# Editing a nanobody against a Streptomyces DUF4280 domain-containing protein

Target, DUF4280 domain-containing protein: MVLLVTATAMIKCSMGTTPGVLSVPPGPVLCEGKPVATVQAVVPQLNISPFGMCRSPNNPVVIQATALANGVLTPMPCVPVTPAPWVPGSPTVLVAGLPALTKSSKCLCTWGGNIEISSPGQQSTQVAG

Starting nanobody, numbered sequentially along the chain: QVQLVESGGGLVQAGDSLRLACAASGITLSDYWVGWFRQAPGKEREYIARISEGGDSTYYADSVKGRYTISRDNAKNTAYLQMNSLKPEDTANYYCAAEELDDDYDSGYIKFYWGQGTQVTVSS

Predicted structure:
Amino acid sequence: MVLLVTATAMIKCSMGTTPGVLSVPPGPVLCEGKPVATVQAVVPQLNISPFGMCRSPNNPVVIQATALANGVLTPMPCVPVTPAPWVPGSPTVLVAGLPALTKSSKCLCTWGGNIEISSPGQQSTQVAG
Amino acid sequence: QVQLVESGGGLVQAGDSLRLACAASGITLSDYWVGWFRQAPGKEREYIARISEGGDSTYYADSVKGRYTISRDNAKNTAYLQMNSLKPEDTANYYCAAEELDDDYDSGYIKFYWGQGTQVTVSS
């Protein structure tokens, strides 16, 4: 059993310097007065805020800046690229036909960062995950 | 001793194609991402293309996207840059680099092995 994830959840990226926030647009399913997220909450700027600076050398702007700095790793502002849904979603809870997001769900940034949920935004609802 | 040697540059006309090669010795190139950079006179070095160790991920700058294709042949320890539909603004010295990426970049430093460059000149 894992916690269900809502708007205002805190998220972190393994290559980022600061935590981000999960935003969820208004929807029909609420928990503690906040919209419940689904596995499709992967849109940069809409759902996933930047994680400060990115340290990943797989990120083109990072490796370019690092090359110009003679190999000194040079972090650059995070611009997440998240083409795939969060995995896994809840096997039992759907929101608008999509699996609900759980605290155990992970999302991969194209630049090699693993995005995780550090705080799910609510504490009252657990689901199978 | 690590050495990257670019080849295939030259003088061509607008609309022509060229294929650059980056041959490596002293390293096993399949352990490295390979990048292509270019630098026109009086300009900053531009990162134009990049390919992963196995060749399954690529990146292109907007200035060359759709016209350039990066590839690699790990059996020959060589990377390539196919440049099509060349324009006068593509005139530059072209460099390849092998990028030493490992699982632990906490050192704050990434080792690059640079080639010497090969000149591409595109006349109108």

All structures and outcomes here are computed predictions, and none has been checked by experiment.

## CDR3 and the target's helix and loops

Round 1 made G108L and F112H in CDR3, which greatly weakened the predicted association relative to the baseline, initially the starting design. G108 had formed a backbone hydrogen bond with target L73, while F112 had rested against target I63, T66, A67 and G71. The variant could not be placed reliably, so crowding from leucine and the polarity of histidine both remained possible causes.

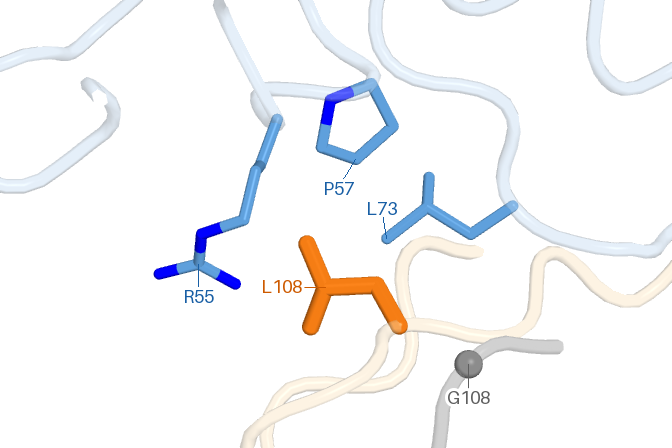
G108L overlaid on the earlier pose near target R55, P57 and L73, with the old side chain gray, the new one orange and target residues blue. Each close-up shows one of several predicted models, with close polar atoms joined by dashes; only those that persist from model to model count as bonds in the text.

In round 2, Y109M and F112L sharply lowered predicted affinity. Y109 had lain against target G71, and F112 against the helix. Both flat rings became aliphatic chains, which may cover this surface less well, and no dependable pose emerged.

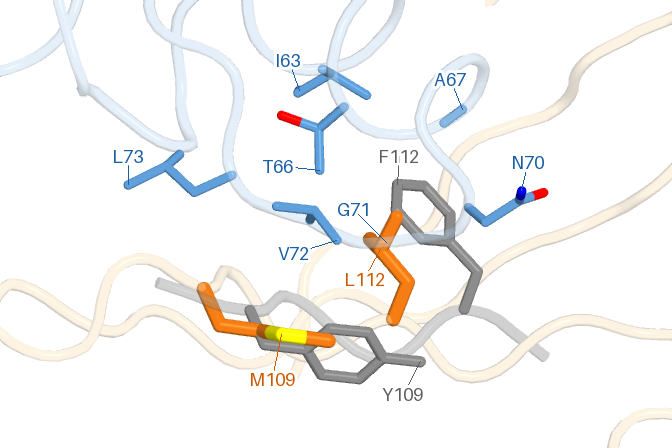
F112L and Y109M with target I63, T66, A67 and N70 through L73.

Round 3 assessed D106Y in CDR3, and the binder was predicted to perform about like the baseline. The aspartate had only grazed target R55, and tyrosine found no lasting contact, suggesting that the charge contributed little. The edit was not kept.

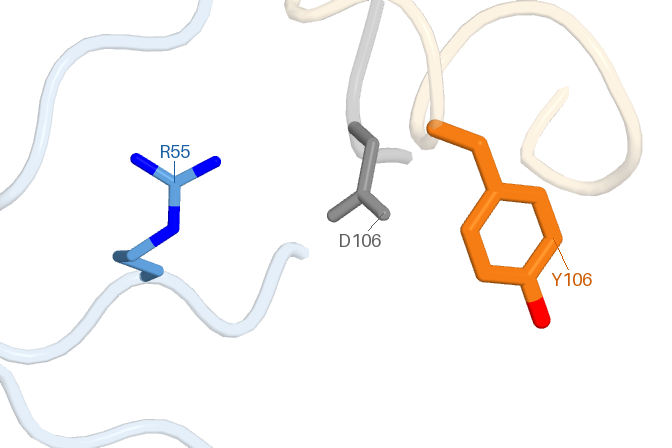
D106Y near target R55.

## The CDRs around target P57 and N58

With round 4's R50Y, Y105R and G108D, predicted recognition was far poorer than the baseline's. R50 in CDR2 had hydrogen-bonded to the backbone of target P57 and N58 and touched I63, while Y105 had covered target M15 and P57. The edits removed arginine's donors, put a charge by nonpolar residues and again replaced G108. The resulting pose was too uncertain to apportion blame.

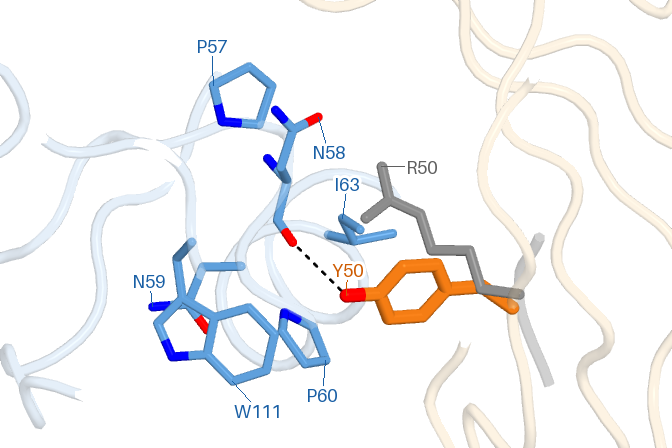
R50Y with target P57 through P60, I63 and W111.

Under round 5's W33A, in CDR1, the predicted interaction was favored. Tryptophan had merely brushed target N58, and alanine made no steady contact. Elsewhere, R50 exchanged its bonds to the target backbone for one to N58, the backbone of framework Y47 bonded to target Q64, and I110 left target I63. Removing bulk may have let the binder settle differently. W33A entered the baseline.

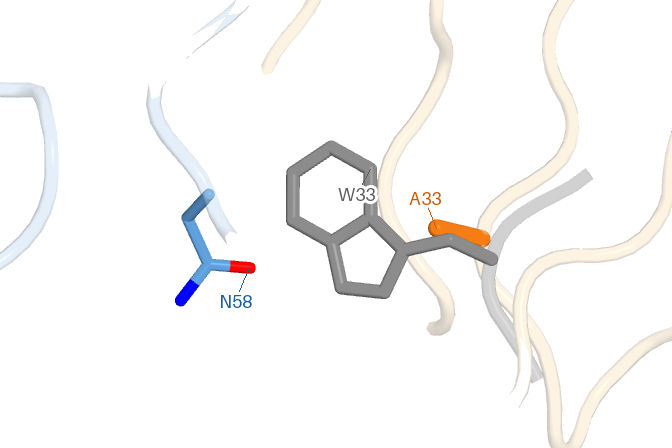
W33A near target N58.

## CDR3 along target I63 and G71

Round 6's Y109L variant was expected to bind much less tightly than the baseline. Tyrosine had lain across target G71 and V72, whereas leucine yielded no trustworthy pose. This lone edit suggested that hydrophobicity was insufficient here, perhaps because a flat ring fits better over a glycine's exposed backbone.

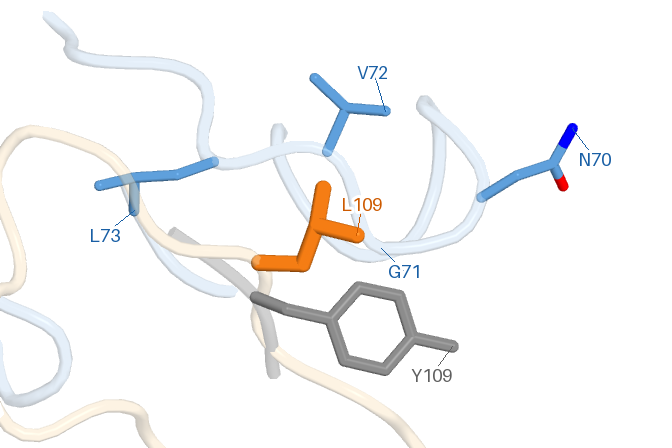
Y109L with target N70, G71, V72 and L73.

In round 7, the CDR3 edits E99W and D106Y strengthened the predicted association. Glutamate had scarcely reached target I63, but tryptophan's broad nonpolar face packed against it as R50 lost that contact. The backbone of framework R45 also gained a hydrogen bond to target Q64. Y106 still had no steady partner, making W99 the likelier contributor, although it was never tested alone. Both edits were carried forward.

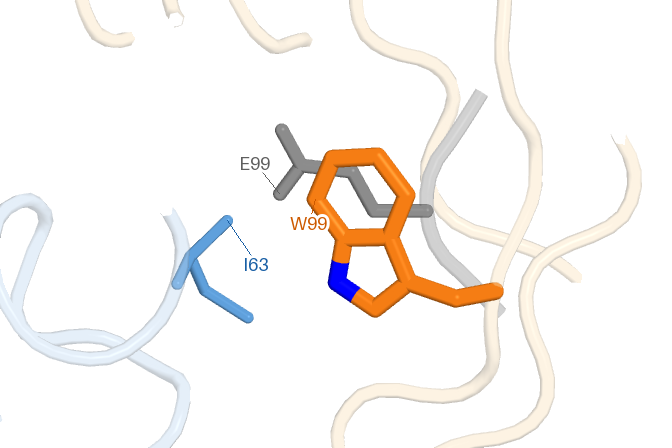
E99W beside target I63.

Round 8's R50G and Y109F kept predicted affinity near the baseline. R50 by then only skimmed target N58, so glycine apparently sacrificed little. Phenylalanine preserved the contact with target G71, implying that the ring mattered more than the hydroxyl. Neither edit was adopted.

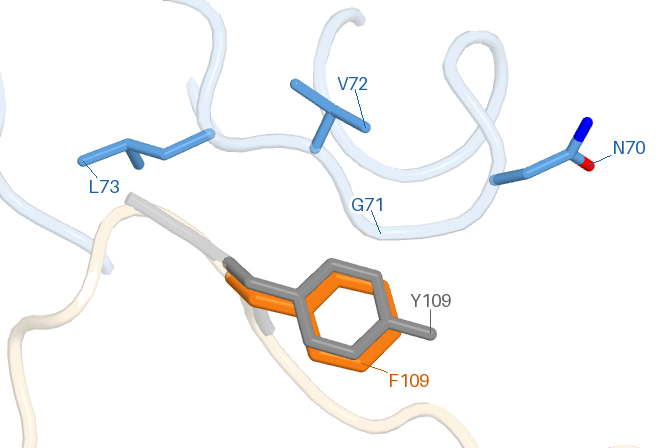
Y109F with target N70, G71, V72 and L73.

Round 9 assessed R50L, Y109F and F112W, and the binder fell far short of the baseline in prediction, with no reliable pose. Since Y109F had just been tolerated, suspicion fell on the other two. Tryptophan might have been too large for F112's place against target I63, T66, A67 and G71, or leucine a poor neighbor for polar target N58.

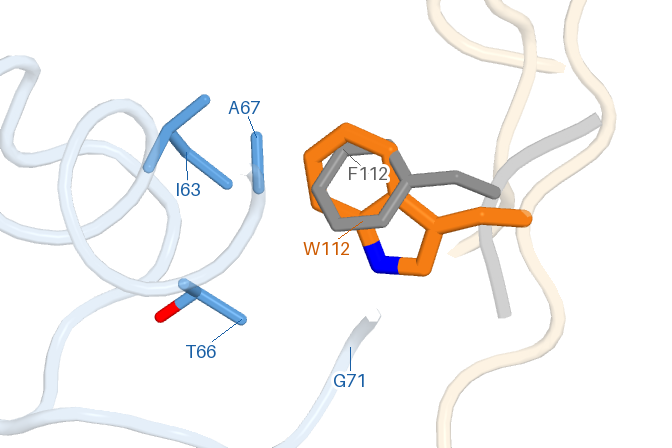
F112W overlaid on the earlier pose with target I63, T66, A67 and G71.

## The R55 loop and the neighboring helix

With round 10's CDR3 edits L101F, D104G and Y105F, predicted recognition roughly equaled the baseline's. L101 had lightly touched target P57 and N58, and F101 packed against N58. F105 kept tyrosine's contacts with target M15 and R55 and added P57, while position 104 stayed marginal to target L73. However, I110 lost L73, possibly offsetting the gains. The baseline stood.

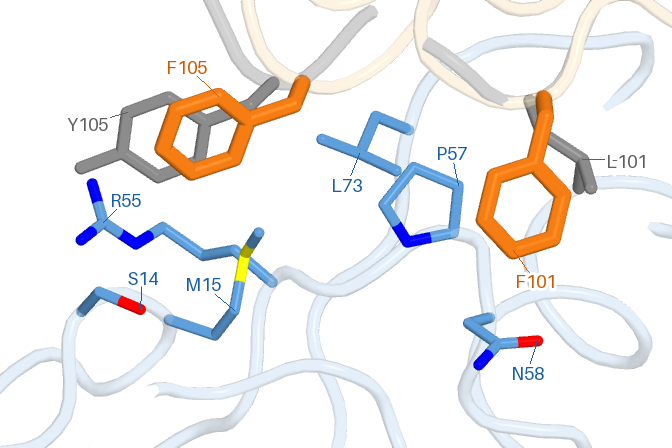
Y105F and L101F with target S14, M15, R55, P57, N58 and L73.

Under round 11's R50I, Y105R and F112M, the predicted interaction was disfavored. I50 met target P60 rather than N58, and R105 only grazed target S14, M15 and R55, perhaps repelled by the latter's like charge. M112 retained target I63 and A67 but lost T66 and G71. Framework F37 and Y47 lost target A67 and I63, respectively. Thinner coverage of the helix plausibly outweighed a new contact between Y59 in CDR2 and target W111.

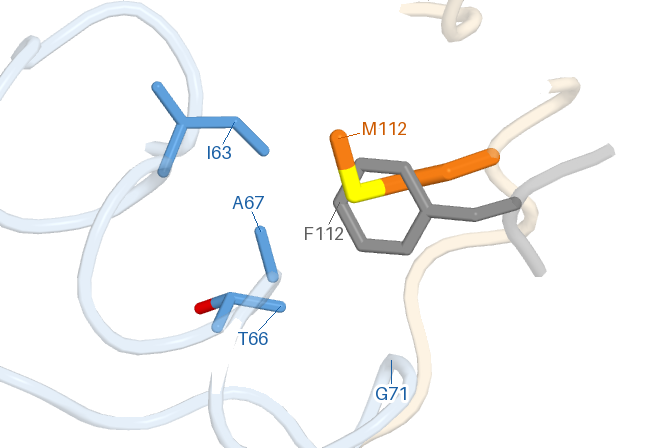
F112M with target I63, T66, A67 and G71.

Round 12's variant, with W99E, L101F and S107G in CDR3, was expected to bind more tightly than the baseline. The restored glutamate still packed against target I63, and R50 regained that contact. F101 spanned nonpolar target P57 and L73, going beyond leucine's light touch. S107 had lacked a steady partner, but G107's backbone bonded to target R55, perhaps thanks to glycine's flexibility. Y109 gained a bond to the backbone of target N70, while R45 lost its bond to target Q64. All three edits were kept, with their individual shares unresolved.

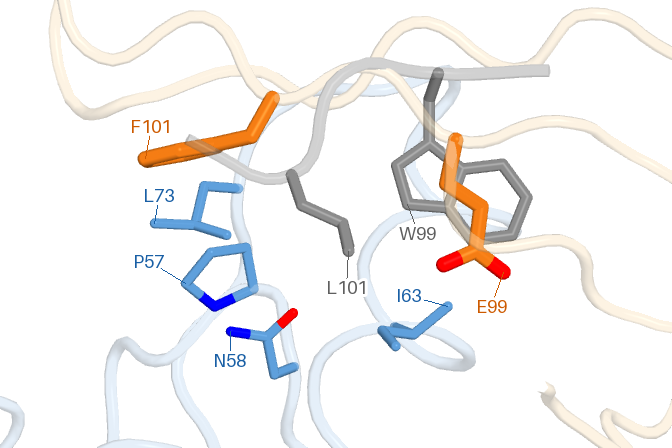
L101F and W99E with target P57, N58, I63 and L73.

In round 13, R50K and F112L greatly weakened the predicted association, leaving no credible pose. R50 had bonded to target N58 and packed against N58 and I63, and F112 had covered target I63, T66 and A67. Lysine kept the charge without arginine's flat hydrogen-bonding group, and leucine offered less surface than phenylalanine. Either could have mattered.

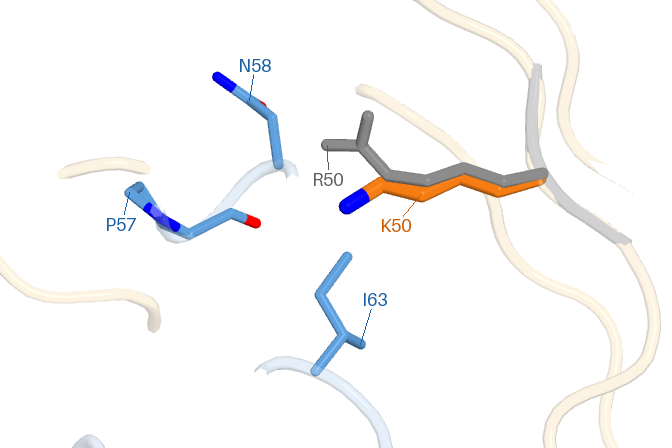
R50K overlaid on the earlier pose with target P57, N58 and I63.

## CDR3 between target R55 and L73

Round 14's G107S, Y109W and I110L steeply lowered predicted affinity. Serine lost the bond to target R55. W109 kept target G71 but gave up V72 and the bond to N70. L110 retained its backbone bond to target G71 and its contact with T66, but traded P57 and L73 for I63. Together, these shifts seemed to loosen CDR3's hold on both target loops.

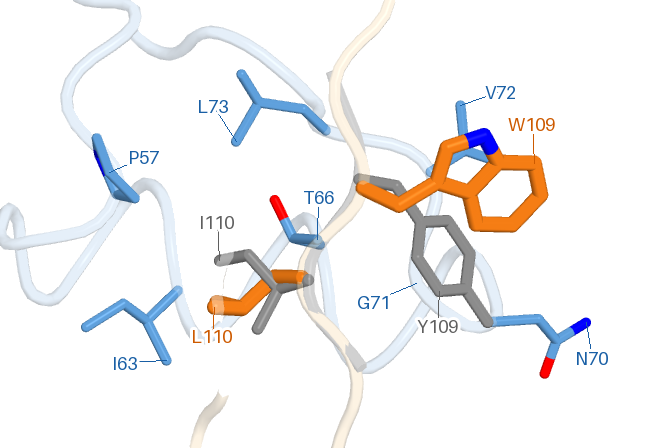
I110L and Y109W with target P57, I63, T66 and N70 through L73.

Round 15 assessed E99S, F101L and G107N, and the binder was predicted to underperform the baseline by a wide margin. The shorter S99 lost target I63, L101 kept P57 but lost L73, and N107 made no bond to R55. Framework E44, R50 and Y109 also lost their respective links to target L68, I63 and N70. Y105 picked up target P57, L73 and a bond to the R55 backbone, apparently too little to compensate.

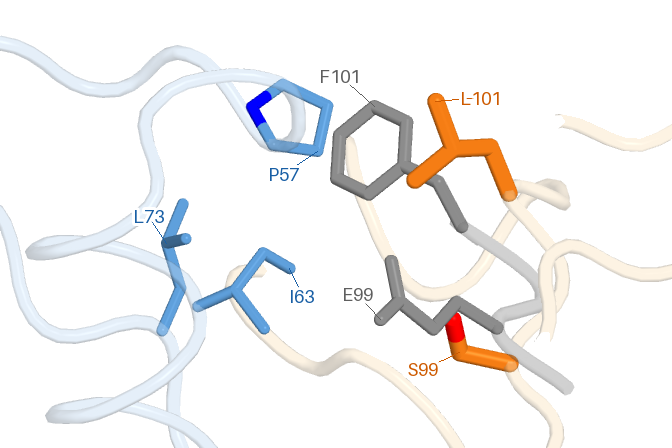
F101L and E99S with target P57, I63 and L73.

## What this target wants from a binder

The best design came from round 12 and differed from the start by W33A, L101F, D106Y and S107G. Its modelled interface was confident, and it was predicted to bind far better than the start.

Final sequence: QVQLVESGGGLVQAGDSLRLACAASGITLSDYAVGWFRQAPGKEREYIARISEGGDSTYYADSVKGRYTISRDNAKNTAYLQMNSLKPEDTANYYCAAEEFDDDYYGGYIKFYWGQGTQVTVSS

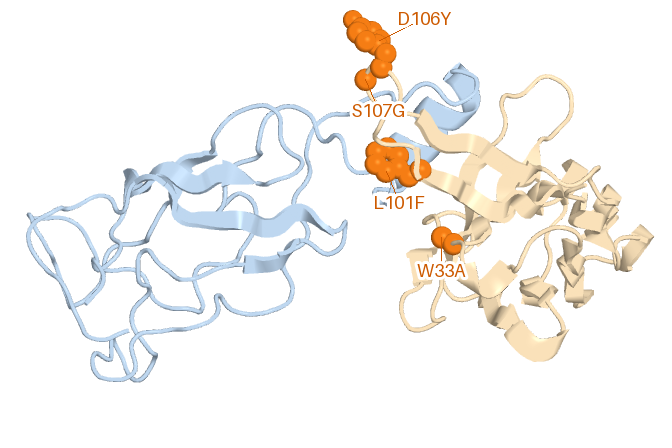
The final complex, with the target pale blue, the binder pale orange and side chains differing from the start as orange spheres.

The predictions favored aromatic coverage of the target's P60 to L68 helix by binder F37, Y47, Y59, F112 and W114. Every variant replacing F112 fared worse, though each carried other edits. Along the target loops, they favored F101 and I110 against P57 and L73, backbone bonds from G108 and I110 to L73 and G71, and a flexible G107 by R55. Binder position 109 suited tyrosine, and tolerated phenylalanine on an earlier baseline.

A small residue was favored at binder position 33, while position 106 showed no clear preference. Glutamate and tryptophan at 99 both reached target I63. R50 supplied a bond to target N58, although glycine had been tolerated when that contact was faint. The clearest single change to avoid was Y109L. Combined edits also argued, less directly, against replacing F112, adding side chains at 107 or 108, or placing arginine at 105 beside target R55.